Student: The target is heme oxygenase from Actinomycetes: MTFSATLRTETMDDHQVANGAEFVRVLFDQRLSLAGFAALVAQHYFIYRVLEEATDAMADDPVAGPFASPELRRLPALEQDLAHLYGPEWASIIEPGPATVAYTERLREVAFTWPGGFVAHHYTRYLGDISGGQAVGAVTERQHGIVDHAGTRFYVFDRIPDRKAFKARYHELLNTSPWDEAERERIIEESRIAYRHNAAVFTDLERHLPQYLVAS

The starting nanobody, numbered sequentially along its chain, is: EVQLVESGGGVVQPGGSLRLSCAASGFNIEVFPMYWYRQAAGIERELIAAINPNGGTTYVDSVKGRFTISRDNSENTMYLQMNSLRAEDTGLYYCARPKKVGVHDPDQSLLIWGQGTLVTVSS

Computed backbone of the complex, before any changes:
């Protein structure tokens, strides 16, 4: 079994916990208010700001650097989304929640100095975004009558016209990276930790879910 | 630039009605909790009505059943319908929103305010 297949299999339960969060179910059921969606975008901003700082720090690393694809950059889209959703002073309005702080602290601990740790966090965010993000964007746009991706640009990857081909190249990078078995196990474990941080962000948002549910 | 502009105040007899408007610009009213406060002469501003992003509303006891808070997201405007007005409803009416939002409770003392609109209830 290839490393990319092992990584997917060994992290499947943690990934499914994150994807099964009540917040995610409410979103797909079209029961999430625009305020609830904006709150998610705000937490994404803080996470991707740190992750993309790490990407810049790792750009010349011989192991991590090949993963630093500029086509994946989300921060410019997130800034456009937040300016639309909250207005031009969005940066002074939003705050990270406790789980987002913990997540960014883990990113600073591992993703700037450990190439395998960087790849673990990079993989769990960006491959999820490419695989499932289009559906989230489409549902949200339909529910709220969004045109021209106003507020949902995070889910649009203009520079990746062939997502299947991009994912195949990403998996090839995973499978040809010079990791021994011990390092592969460390990367798998850090990927599980990353998915648990993803789930915790949804748990934070769920504390406010009664005010984020639309009236039917 | 974030602005909140109240309008619709005026002079009305007891038992009368007024509808206040709060036109918001520079942000999307749908994504914030929004508030109406009032200030009678010599008294601190008091919260009288709130509308949550999901449309849920709360009122202080003195206005329940007489006042209705609502909003029109397409016009980016919040309203306060005031019926059965009393002399004690006289005052300056402000709309407000919190300065910050997030996954923790916003500090209500940190609000952005409009300029206010005067309501006078007198014979």
């Amino acid at each position: 079994m290839t490393f990319s297949a092992t990584l997917r299999t060994e992290t499947m339960d943690d990934h499914q916990v994150a994807n099964g969060a009540e917040f995610v179910r409410v979103l797909f059921d079209q029961r999430l208010s625009l305020a609830g969606f904006a709150a998610l975008v705000a937490q994404h901003y803080f996470i991707y700001r740190v992750l993309e700082e790490a990407t810049d720090a790792m750009a010349d690393d011989p192991v991590a650097g090949p993963f630093a694809s500029p086509e994946l950059r989300r921060l410019p889209a997130l800034e456009q989304d937040l300016a639309h959703l909250y207005g031009p002073e969005w940066a002074s309005i939003i705050e990270p929640g406790p789980a987002t702080v913990a997540y960014t602290e883990r990113l600073r601990e591992v993703a700037f100095t450990w190439p395998g740790g960087f790849v673990a966090h990079h993989y769990t965010r960006y491959l999820g975004d490419i695989s499932g993000g289009q559906a989230v964007g489409a549902v949200t746009e339909r529910q709220h009558g969004i045109v021209d991706h106003a507020g949902t640009r995070f889910y649009v990857f203009d520079r990746i016209p062939d997502r299947k081909a991009f994912k195949a190249r990403y998996h090839e990078l995973l499978n040809t990276s010079p990791w021994d078995e011990a390092e592969r196990e460390r990367i798998i474990e850090e990927s599980r930790i990353a998915y648990r941080h993803n789930a915790a962000v949804f748990t934070d948002l769920e504390r406010h879910l009664p005010q984020y549910l639309v009236a039917s | 630039e974030v602005q909140l502009v109240e309008s619709g105040g005026g002079v009305v007899q007891p038992g009368g009605s007024l509808r206040l408007s709060c036109a918001a610009s520079g942000f999307n009213i749908e994504v914030f909790p929004m508030y109406w406060y009032r200030q009678a002469a010599g008294i601190e501003r008091e919260l009288i009505a709130a509308i949550n992003p999901n449309g849920g509303t709360t009122y202080v006891d003195s206005v329940k059943g007489r006042f209705t808070i609502s909003r029109d997201n397409s016009e980016n405007t919040m309203y306060l319908q005031m019926n059965s007005l009393r002399a004690e409803d006289t005052g300056l009416y402000y709309c407000a929103r919190p300065k910050k939002v997030g996954v923790h409770d916003p500090d209500q003392s940190l609000l952005i305010w409009g300029q206010g609109t005067l309501v006078t209830v007198s014979s």

Tutor: All structures and outcomes here are computed predictions, untested by experiment.

Student: Would you expect V101L to loosen the nanobody's hold?

Tutor: No, the predicted hold is about unchanged. In CDR3, Val101 rests against the target's Tyr86 and Ile93 and forms a backbone hydrogen bond with Ile93. Leucine keeps the packing but loses that bond. The pose shifts: binder Asn28 gains a backbone bond to target Leu85, while binder Val31 and Asn54 lose some contacts. These changes may cancel out. The starting design remains our template, the best so far.

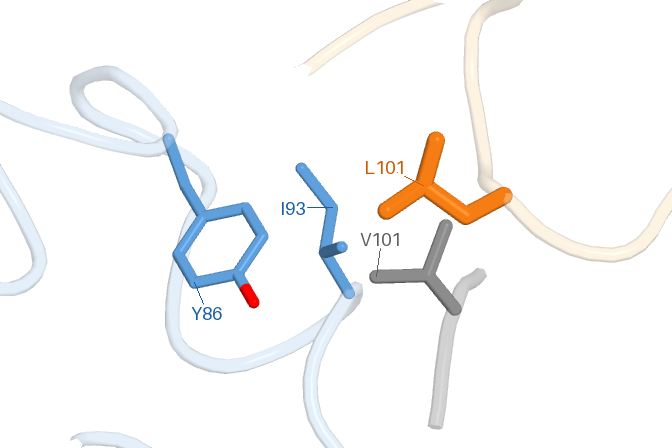
V101L beside target Tyr86 and Ile93, with the old side chain gray, the new one orange and target residues blue. These views use one predicted model apiece and draw its polar contacts as dashes; the text counts only contacts that most of the models share.

Student: Is binding diminished in the V31K design?

Tutor: Yes, predicted binding is greatly diminished. Val31 in CDR1 nestles against the target's Leu34, Ala35 and Tyr86. With lysine, no reliable pose emerges, perhaps because a long, charged side chain suits this nonpolar patch poorly.

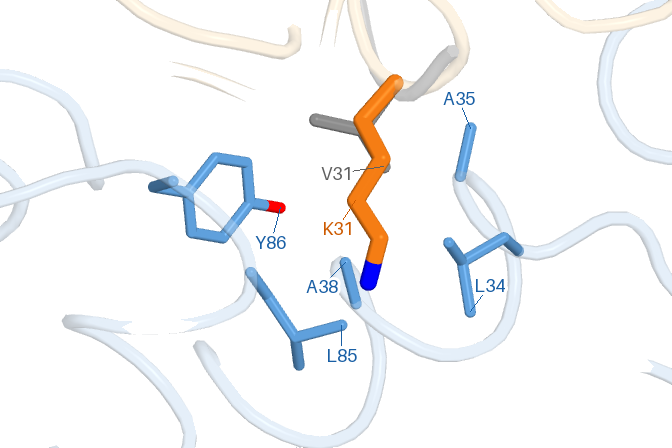
V31K laid onto the template's pose, near target Leu34, Ala35 and Tyr86.

Student: Is F27H bad news for binding?

Tutor: No, the prediction is roughly neutral. Phe27 in CDR1 only grazes target Tyr86 and Gly87, and histidine brushes those and Ile93, so probably little depends on this ring. The template stays.

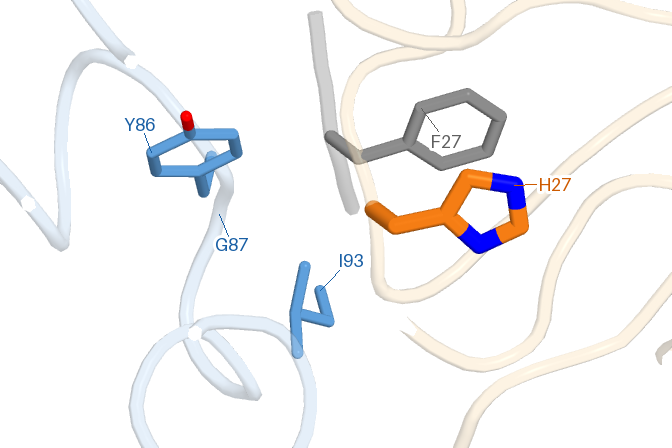
F27H near target Tyr86, Gly87 and Ile93.

Student: Does N54M gain or lose affinity compared with the template?

Tutor: It loses a great deal of predicted affinity. Asn54 in CDR2 hydrogen-bonds to the backbone of target Pro210 and Leu213. Methionine's side chain cannot donate such bonds, which may explain why the nanobody has no settled placement.

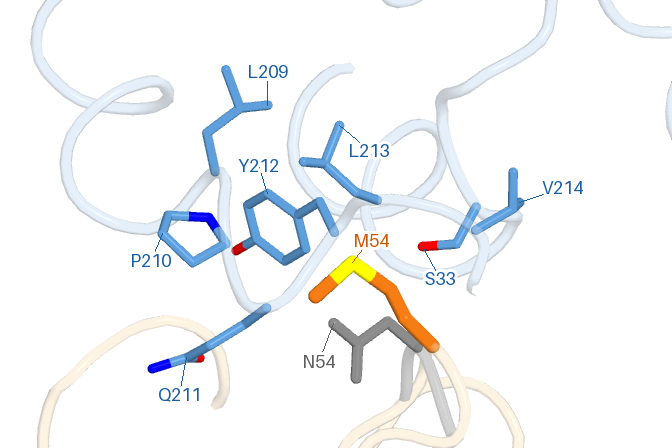
N54M near target Pro210, Gln211 and Leu213.

Student: Does N54H impair binding?

Tutor: Yes, modelled binding is severely impaired, and the pose is uncertain. Histidine can form hydrogen bonds, but its ring presumably cannot meet the target backbone at Pro210 and Leu213 as the compact amide does.

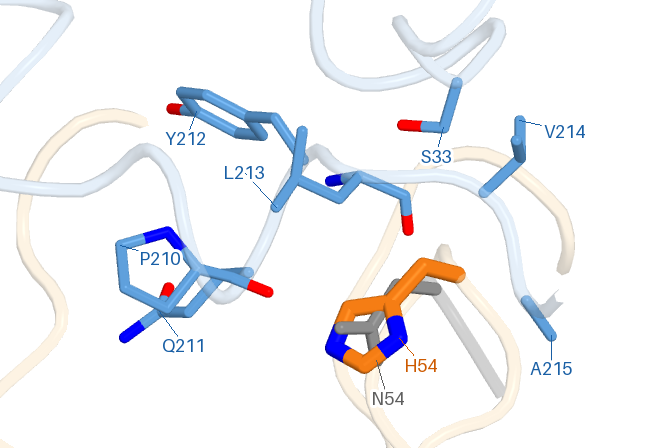
N54H near target Pro210, Tyr212 and Leu213.

Student: True or false: E30K changes binding very little.

Tutor: False; predicted binding deteriorates. Glutamate and lysine at this CDR1 position both touch target Leu34, but binder Val31 loses its contact with that leucine, and binder Phe32 loses target Tyr86. Reversing the charge may unsettle the loop's packing.

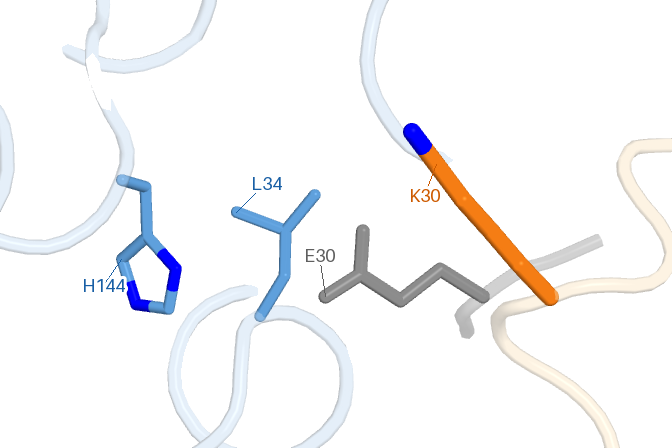
E30K near target Leu34 and His144.

Student: Would you expect N54Y to loosen the hold?

Tutor: Yes, the computed hold loosens sharply, leaving no dependable pose. Tyrosine, like methionine and histidine, is larger than asparagine, suggesting that bonding to this stretch of target backbone takes a short polar group.

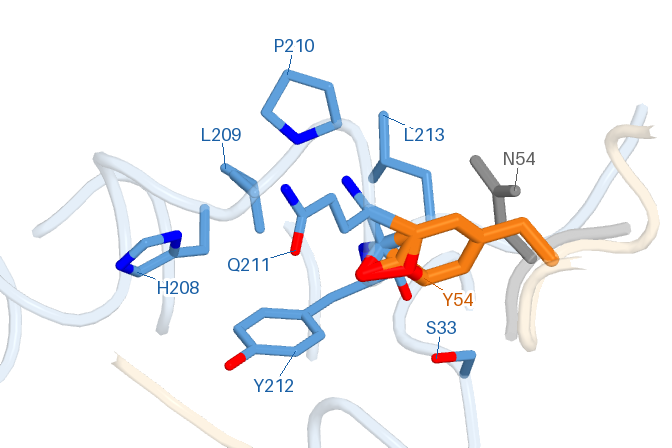
N54Y near target Pro210, Tyr212 and Leu213.

Student: Is binding diminished with V103I?

Tutor: No, it is predicted to be essentially undiminished. Neither residue at this CDR3 position touches the target consistently, so the extra carbon apparently has nothing to engage. The template keeps valine.

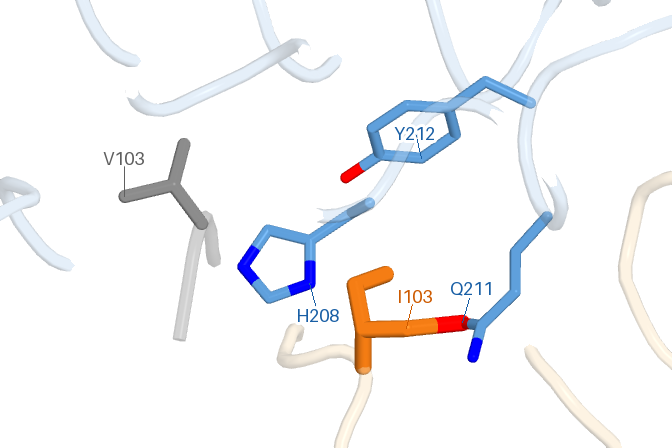
V103I, with the old binder laid onto the new pose, near target His208, Gln211 and Tyr212.

Student: Is V31Y bad news?

Tutor: Yes, predicted binding suffers badly, and the nanobody cannot be placed with confidence. A large aromatic ring probably overfills the space valine occupies against target Leu34, Ala35 and Tyr86.

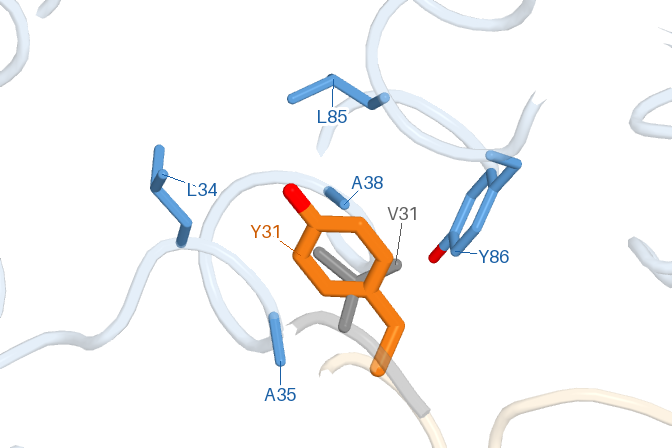
V31Y near target Leu34, Ala35 and Tyr86.

Student: Does V31S gain or lose affinity?

Tutor: It loses heavily in computed affinity, with no clear pose. Serine is small enough, but it trades valine's methyl groups for a hydroxyl, likely giving up nonpolar packing on that same patch.

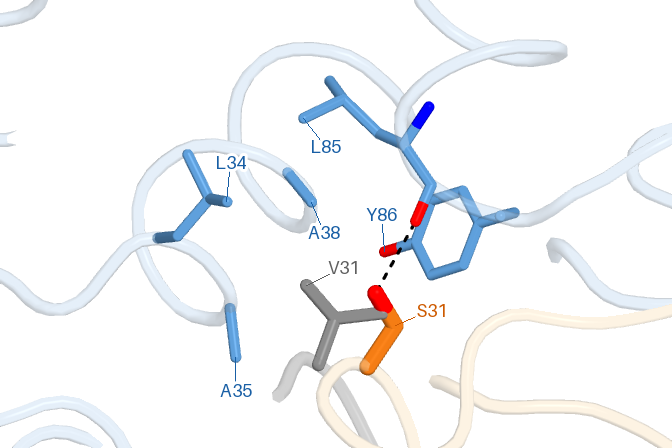
V31S near target Leu34, Ala35 and Tyr86.

Student: Does V31P impair binding?

Tutor: Yes, predicted binding is greatly impaired, and the placement is unreliable. Proline is nonpolar and close to valine in size, but it restricts the backbone and removes its amide hydrogen, which could distort CDR1.

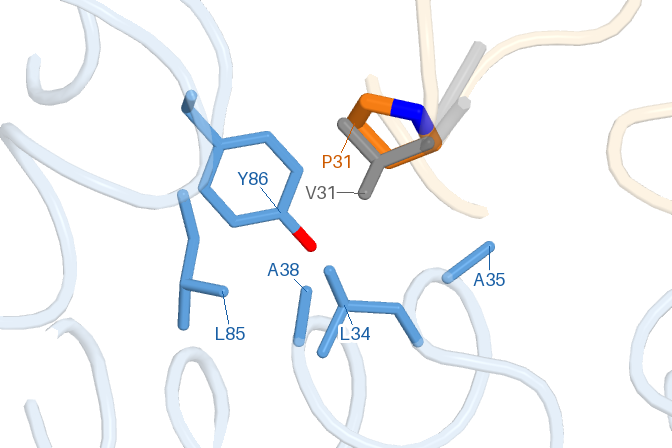
V31P near target Leu34, Ala35 and Tyr86.

Student: True or false: V31E changes binding very little.

Tutor: False; modelled binding deteriorates steeply, again without a trustworthy pose. Negative charge fares as poorly as positive. Together, the mutations here suggest that the target patch favors valine's combination of size, shape and nonpolar surface.

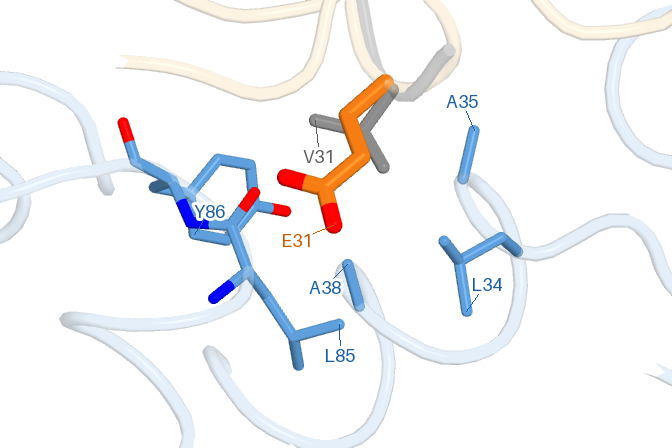
V31E laid onto the template's pose, near target Leu34, Ala35 and Tyr86.

Student: Would you expect F32R to loosen the hold?

Tutor: Yes, the predicted hold is far looser. Phe32 in CDR1 lies against target Tyr86 and Ile93, whereas arginine yields no convincing pose. Burying a charge against those hydrophobic side chains is probably costly.

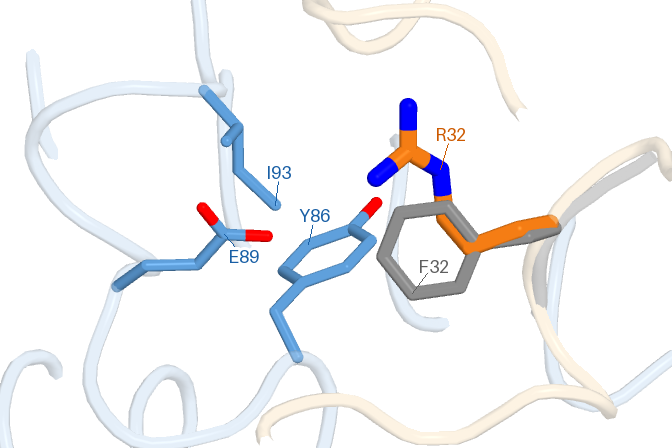
F32R near target Tyr86, Glu89 and Ile93.

Student: Is binding diminished in the K100M design?

Tutor: Yes, it is predicted to diminish. Lys100 in CDR3 hydrogen-bonds to the backbone of target Ser92 and lies along Ile93 and Glu95. With methionine, the pose becomes uncertain. Its similar shape lacks the amino group, so it likely forfeits that bond and any attraction to the glutamate.

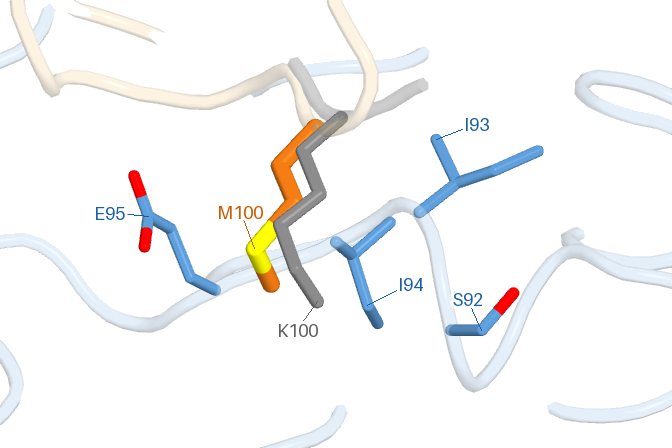
K100M near target Ser92, Ile93 and Glu95.

Student: Is V101A bad news?

Tutor: No, good news: predicted binding rises. Alanine keeps valine's contacts with target Tyr86 and Ile93, including the backbone bond that leucine loses. Binder Asn28 also gains a backbone bond to target Tyr86. A smaller side chain may let the loops settle more snugly. This design becomes the template.

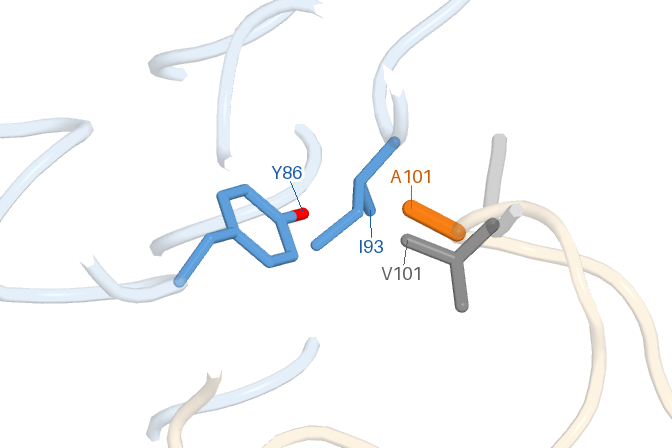
V101A near target Tyr86 and Ile93.

Student: Does adding F32L gain or lose affinity compared with that template?

Tutor: It gains a great deal of predicted affinity. Phenylalanine touches target Tyr86 and Ile93, while leucine touches only Ile93. Binder Ala101 stops packing against that isoleucine, but binder Gly26 gains a backbone bond to target Glu89. Unlike arginine, leucine keeps the position hydrophobic, and its smaller bulk may help CDR1 seat itself, though the contacts alone hardly explain so large a gain. The template now carries V101A/F32L.

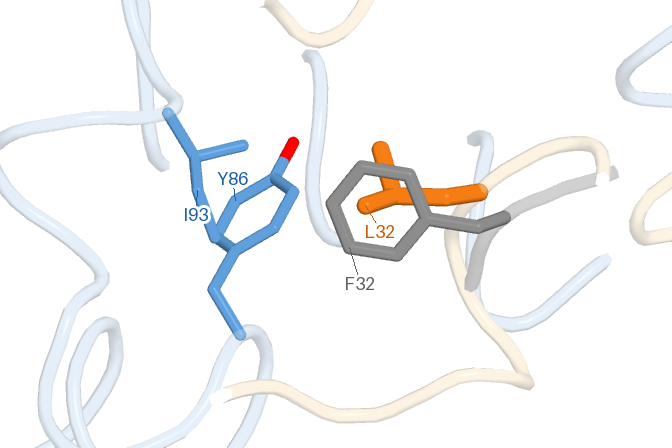
F32L near target Tyr86 and Ile93.

Student: Does H104F impair binding?

Tutor: No, it improves modelled binding. His104 in CDR3 both hydrogen-bonds to and presses against target His208 and Gln211. Phenylalanine gives up those bonds but keeps the packing and extends it to Tyr212, while the backbone of binder Gly102 gains a bond to target His208. The broader contact and new bond plausibly outweigh the loss. This mutation is kept too.

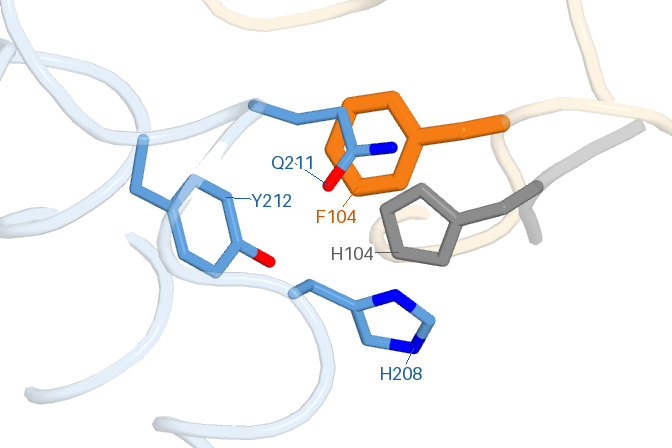
H104F near target His208, Gln211 and Tyr212.

Student: Which design is best overall?

Tutor: F32L/V101A/H104F, which has a confidently modelled interface and is predicted to bind far better than the start: EVQLVESGGGVVQPGGSLRLSCAASGFNIEVLPMYWYRQAAGIERELIAAINPNGGTTYVDSVKGRFTISRDNSENTMYLQMNSLRAEDTGLYYCARPKKAGVFDPDQSLLIWGQGTLVTVSS

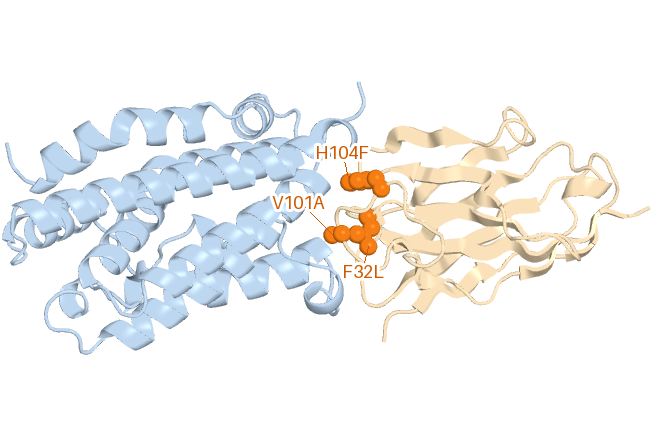
The final complex, with the target pale blue, the binder pale orange and the F32L/V101A/H104F side chains as orange spheres.

Student: What does this target want from a binder?

Tutor: The predictions favor compact nonpolar side chains against its Leu34, Ala35, Tyr86 and Ile93. On the binder, that means valine at 31, leucine at 32 and alanine at 101.

They also favor hydrogen bonds to the target's backbone. Binder Asn54 supplies a short amide for target Pro210 and Leu213, and binder Lys100 an amino group for target Ser92. The binder's Gly26, Asn28 and Ala101 add backbone-to-backbone bonds. At binder position 104, a nonpolar aromatic ring suits the target's His208, Gln211 and Tyr212.

In the binder, the predictions argue against charge, bulk, serine or proline at 31, arginine at 32, larger replacements for Asn54, methionine at 100 and reversing the charge of Glu30. Positions 27 and 103 tolerate the mutations tried but gain nothing from them.